# Mutations at the interface of an antibody Fv and a YlxR family protein

The target is a YlxR family protein from Actinomycetes.

Target sequence: MDPVRTCIGCRSRSPKSSLLRVVSRGSVVVVDDSASMDGRGAWVHPSAECVEKAITRRAFGRALRIAGTADVQNLQNRLNG

Starting Fv, heavy chain (HC) and light chain (LC): VH: QVQLVQSGAEVKKPGSSVKVSCKASGGSINDFEISWVRQAPGQGLEWMGWIDSLLGIDNYAQKFQGRVIITADESSNTAYMELNSLKSEDTAVYYCAKEGDLIYVGGKLTYIGGLDIWGQGTMVTVSS VL: DIVLTQTPLSLPVSLGDQASISCRSSQSLLTSNGNTWLHWYLQKPGQSPKLLIYKVSNRFSGVPDRFSGSGSGTDFTLKISRVEAEDLGVYFCSQDKDGDTTTFGAGTKLELK

All structures and changes in binding described here are computed, not measured.

## CDR-H2 and CDR-L3

Round 1 tests HC G56L in CDR-H2 (numbering is sequential along each chain), where the glycine has no steady contact with the target. The variant shows improved predicted binding and becomes the current lead. The leucine has no steady contact either, but HC E74 gains a salt bridge with target R13, and HC L109 now packs against target E52 and T56. The benefit may be indirect, with the loss of a flexible glycine adjusting how the heavy chain sits.

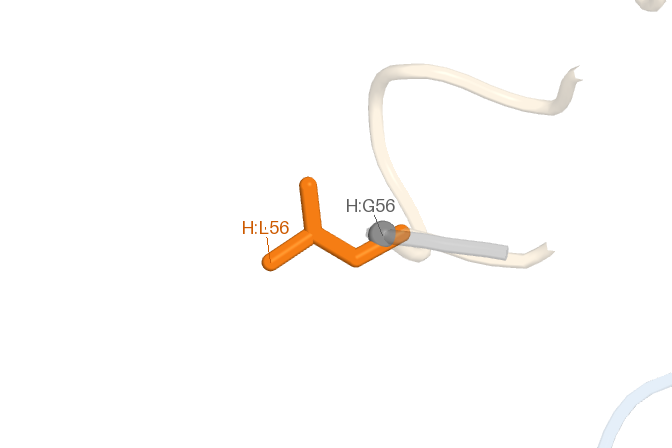
HC G56L is shown with no target residue near enough to draw; in close-ups the old side chain is gray, the new one orange and any target residues blue. Here and below, any dashes link polar atoms that lie close in one sampled model; the description keeps to bonds found in a majority of the models.

Round 2 introduces LC D98Y in CDR-L3, replacing an aspartate that only grazes target R58. The mutation is predicted to make the Fv bind far worse, and it is dropped. The variant cannot be placed reliably on the target. So slight a contact does not explain the loss, although a small acidic residue may suit the loop's shape or the nearby target arginines.

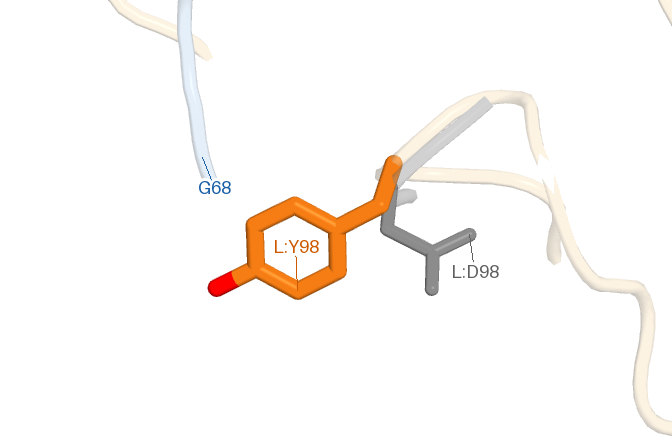
LC D98Y is overlaid on the earlier design's pose, beside target G68.

Round 3 makes HC L55I, at a CDR-H2 leucine that rests against target T6 and I8. In the modelled complex this is an affinity-reducing change, so the leucine stays. Isoleucine touches the same residues, while the hydrogen bond from LC S32 to target T69 disappears. Branching closer to the backbone may shift the fit enough to affect the other chain.

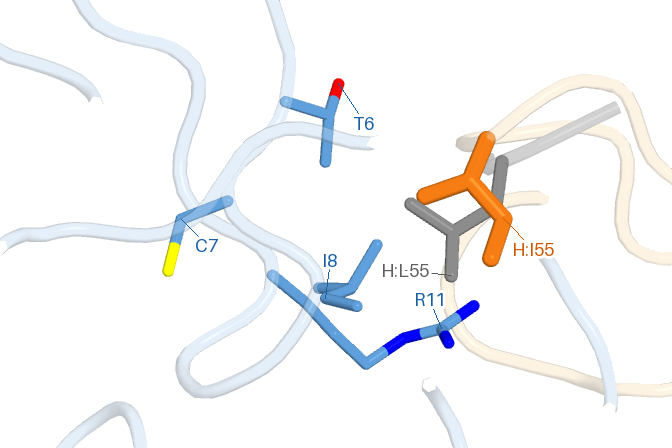
HC L55I is shown with target T6, C7, I8 and R11.

Round 4 tests LC G99A, at a glycine whose backbone hydrogen-bonds to target R62. Relative to the current lead, the variant is predicted to be a roughly equivalent binder, and it is not carried forward. Alanine keeps the hydrogen bond and adds packing against target R58 and R62, but HC E33 loses its salt bridge with target R11. There appears to be room for a methyl group, with the gain and loss perhaps cancelling.

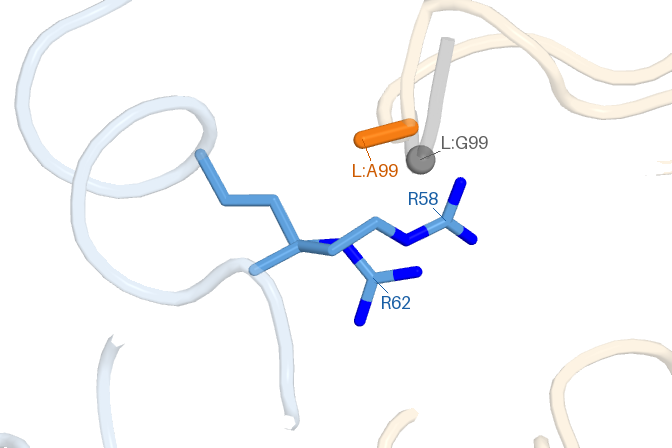
LC G99A is shown with target R58 and R62.

## Around target T56, R57 and R58

Round 5 introduces LC D96N in CDR-L3, where the aspartate holds target R58 through a salt bridge and a backbone hydrogen bond. The prediction suggests far poorer binding, and the current lead stands. No dependable model of the complex emerges. Asparagine keeps roughly the same shape but removes the charge, so it may leave a polar group poorly paired beside the arginine.

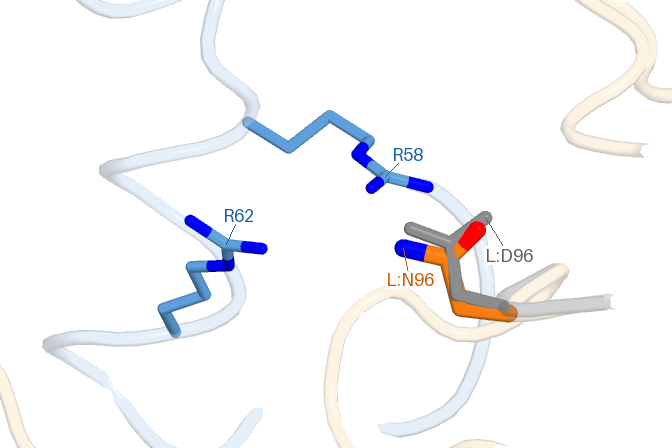
LC D96N is overlaid on the earlier design's pose, with target R58 and R62.

Round 6 makes LC W37Y, at a framework tryptophan that lies against target R58. Incorporating it is expected to reduce affinity sharply, so the tryptophan is retained. The variant's position on the target is uncertain. A broad indole ring is a good partner for arginine's flat, positively charged end, and the smaller tyrosine ring probably covers it less well.

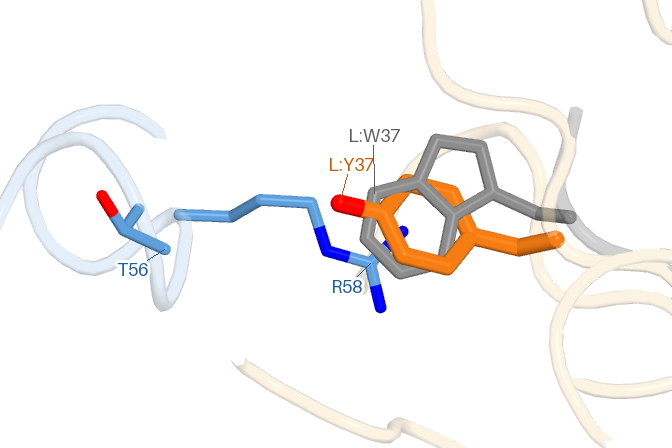
LC W37Y is overlaid on the earlier design's pose, with target T56 and R58.

Round 7 tests HC Y111R in CDR-H3, where the tyrosine packs against target T56 and R57. The variant shows greatly reduced predicted binding and is set aside. Its contacts cannot be assigned with confidence. A likely reason for the loss is that the mutation removes an aromatic surface from the target helix and brings a positive charge close to target R57 and R58.

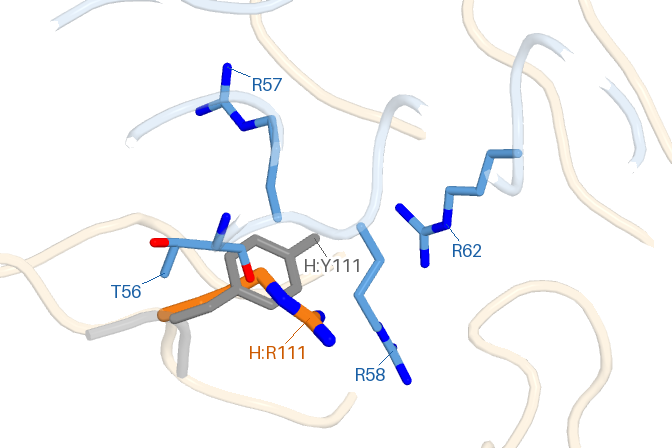
HC Y111R is overlaid on the earlier design's pose, with target T56, R57, R58 and R62.

Round 8 introduces LC K97Y, at a CDR-L3 lysine that has only marginal contact with target R58 in the current lead. The mutation is predicted to make the Fv bind worse, and it is not kept. No reliable binding arrangement is found, and the lysine's contacts offer little explanation. Removing a positive charge near an arginine might seem helpful, but the loop may accommodate a rigid ring poorly.

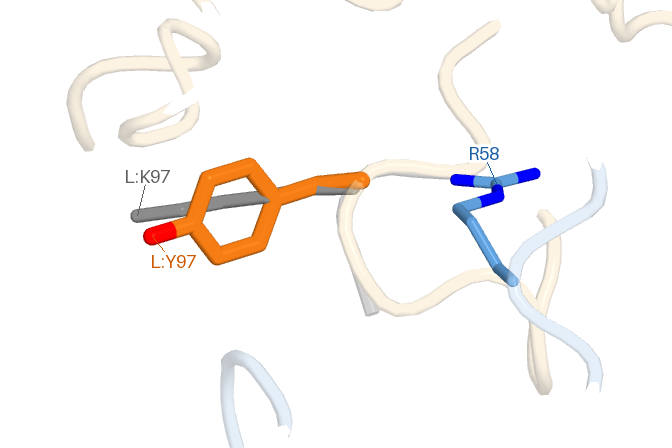
LC K97Y is overlaid on the earlier design's pose, beside target R58.

## Near target T6, R65 and G68

Round 9 makes HC L54A in CDR-H2, where the leucine lies against the target's strand residues T6 and R11. In the modelled complex this is an affinity-enhancing change, and the current lead becomes HC L54A+G56L. Alanine gives up the leucine's packing and forms a backbone hydrogen bond to target T6. The smaller side chain plausibly lets the loop's main chain approach the strand more closely.

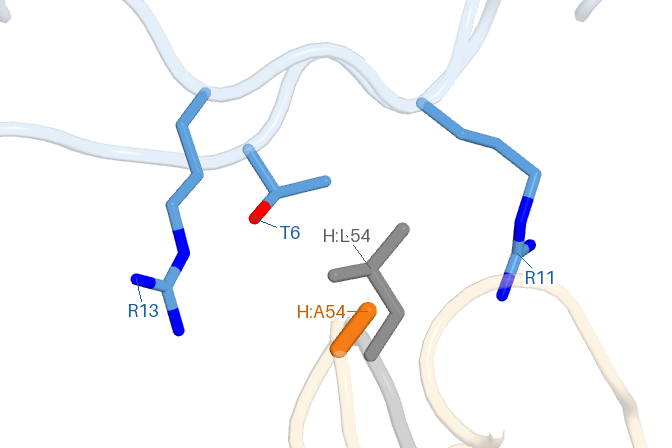
HC L54A is shown with target T6, R11 and R13.

Round 10 tests HC D58E, at an aspartate that in the current lead makes both a backbone hydrogen bond and a salt bridge with target R65. Relative to that lead, the variant is predicted to bind about equally well, and the aspartate stays. Glutamate keeps the hydrogen bond but loses the salt bridge. This suggests that the charge pair adds little here, or that simply having a negative charge nearby is enough.

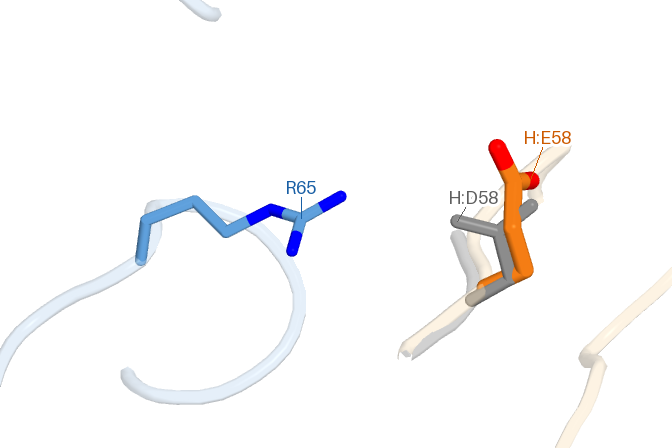
HC D58E is shown with target R65.

Round 11 introduces LC D98V, returning to the aspartate that lightly brushes target R58. The prediction points to far poorer binding, and the current lead is unchanged. The variant has no well-defined placement on the target. Since tyrosine and valine both fare badly, the size of a ring is unlikely to be the whole cause. The aspartate's charge or its influence on loop shape may matter, though the contacts do not establish either.

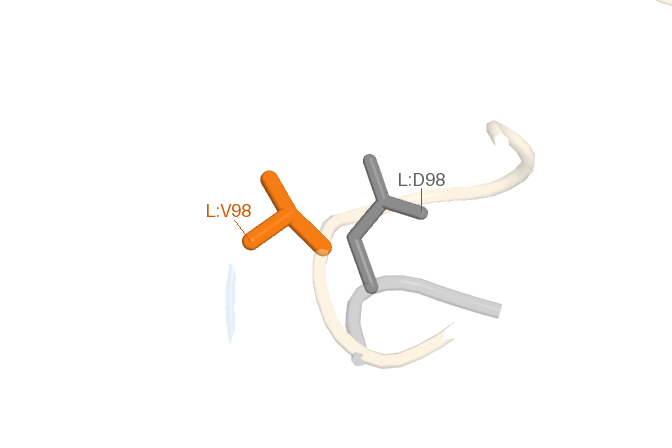
LC D98V is overlaid on the earlier design's pose, with no target residue near enough to draw.

Round 12 makes HC A54Y, replacing the alanine whose backbone bonds to target T6. Incorporating it is expected to lower affinity greatly, so the alanine remains. The resulting complex is too uncertain to show what the tyrosine touches. Alanine outperforms both leucine and tyrosine in the predictions, which is consistent with limited space beside the target strand.

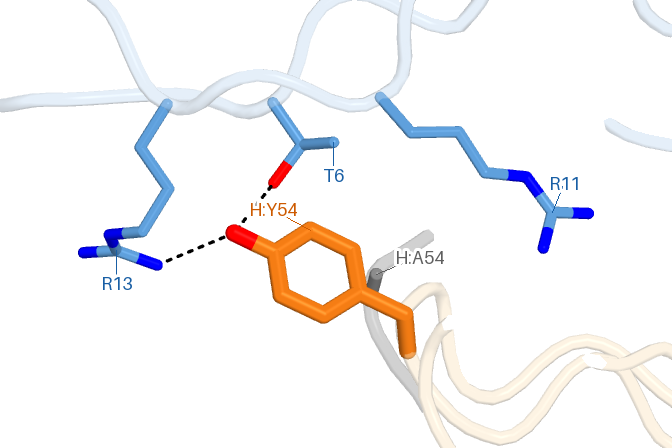
HC A54Y is shown with target T6, R11 and R13.

## CDR-H3 and CDR-L3

Round 13 tests HC L102S in CDR-H3, where the leucine sits against the target's helical residues K53, T56 and R57. The variant shows much weaker predicted binding and is discarded. It yields no trustworthy bound structure. Lysine and arginine have long hydrocarbon stems that a leucine can cover, and serine is probably too short and polar to do the same.

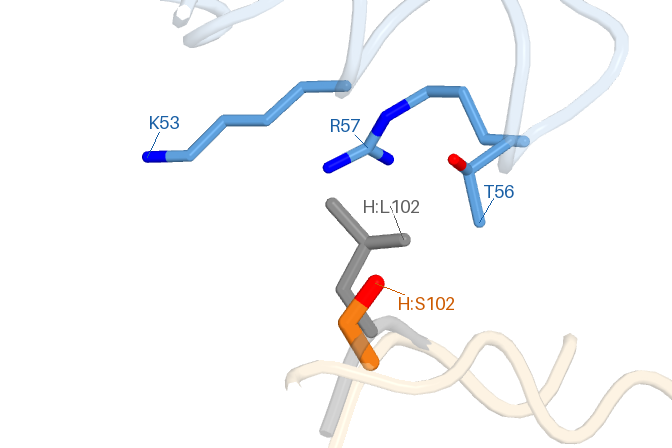
HC L102S is overlaid on the earlier design's pose, with target K53, T56 and R57.

Round 14 introduces LC G99D, at the glycine with a backbone hydrogen bond to target R62. The mutation is predicted to make the Fv bind far worse, and the glycine is kept. The Fv is modelled in a different pose, where the aspartate forms a salt bridge with target R21, contacts target R40 and G41, and hydrogen-bonds to target W43. Given that alanine is tolerated, the original site may accept a methyl group but not a larger, charged one. New contacts in a changed pose need not signal improvement.

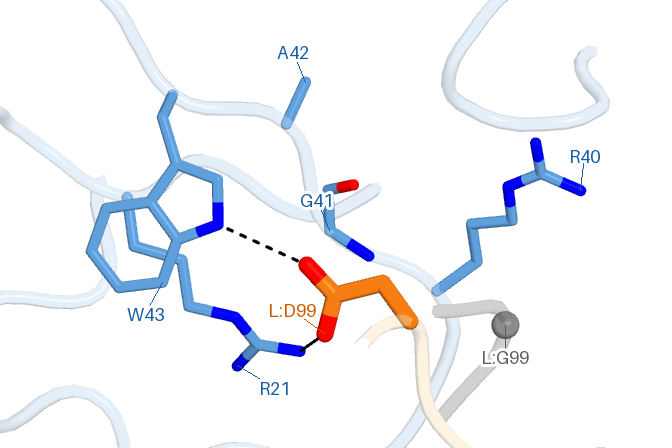
LC G99D is shown with target R21, R40, G41, A42 and W43, with the earlier binder overlaid on the variant's pose.

Round 15 makes LC D96V, at the aspartate that engages target R58 by a salt bridge and a backbone hydrogen bond. In the modelled complex this is a strongly affinity-enhancing change, and the variant becomes the current lead. Valine itself scarcely reaches target R58. Elsewhere, HC E33 trades its salt bridge with target R62 for one with target R57, LC N33 packs against target T69, and LC D98 packs against target G68.

Asparagine and valine both remove the charge at LC position 96 with opposite results, so charge loss alone explains neither. The nonpolar, branched valine may settle CDR-L3 in a way that improves the surrounding contacts, which the polar asparagine cannot.

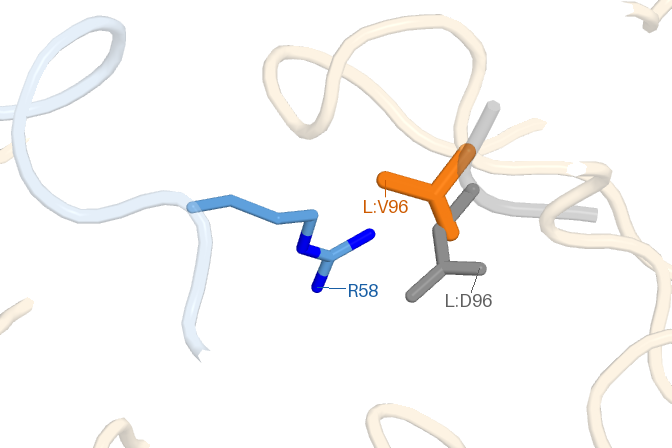
LC D96V is shown with target R58.

## The whole interface

The best design combines HC L54A+G56L with LC D96V. It is predicted to bind far better than the starting Fv, and its interface is modelled with confidence.

Final sequence: VH: QVQLVQSGAEVKKPGSSVKVSCKASGGSINDFEISWVRQAPGQGLEWMGWIDSALLIDNYAQKFQGRVIITADESSNTAYMELNSLKSEDTAVYYCAKEGDLIYVGGKLTYIGGLDIWGQGTMVTVSS VL: DIVLTQTPLSLPVSLGDQASISCRSSQSLLTSNGNTWLHWYLQKPGQSPKLLIYKVSNRFSGVPDRFSGSGSGTDFTLKISRVEAEDLGVYFCSQVKDGDTTTFGAGTKLELK

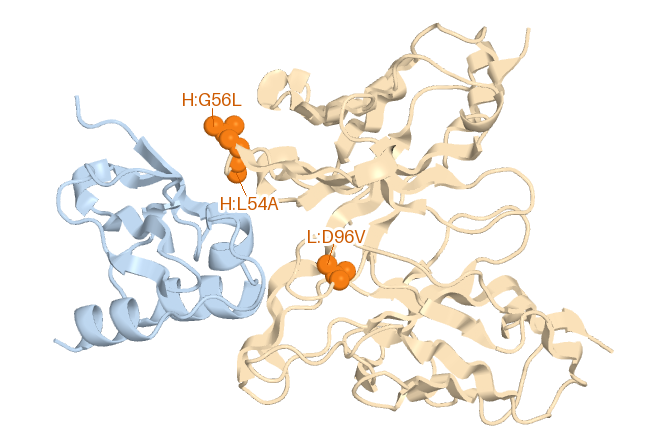
The final complex is shown with the target in pale blue, the binder in pale orange and the side chains that differ from the start as orange spheres.

The predictions favor a binder that meets this arginine-rich surface with both acidic and hydrophobic side chains. In the final model, HC E33 pairs with target R11 and R57, HC D52 with target R11, HC E99 with target R58 and R62, and HC D101 with target R57, although none of these positions is tested by mutation. HC position 58, facing target R65, accepts either aspartate or glutamate. Packing around target K53 and T56 to R58 appears to depend on the aliphatic HC L102 and the aromatic HC Y111 and LC W37.

In CDR-H2, the predictions favor a small residue at HC 54, leucine over isoleucine at HC 55, and leucine over glycine at HC 56. In CDR-L3, they favor valine at LC 96, the original LC K97 and D98, and glycine or alanine at LC 99. They disfavor bulk at HC 54, a small polar residue at HC 102, arginine at HC 111, a smaller ring at LC 37, asparagine at LC 96, and tyrosine or valine at LC 98. An acid beside a target arginine is not automatically an advantage, since the predictions prefer uncharged alternatives to aspartate at both LC 96 and LC 99.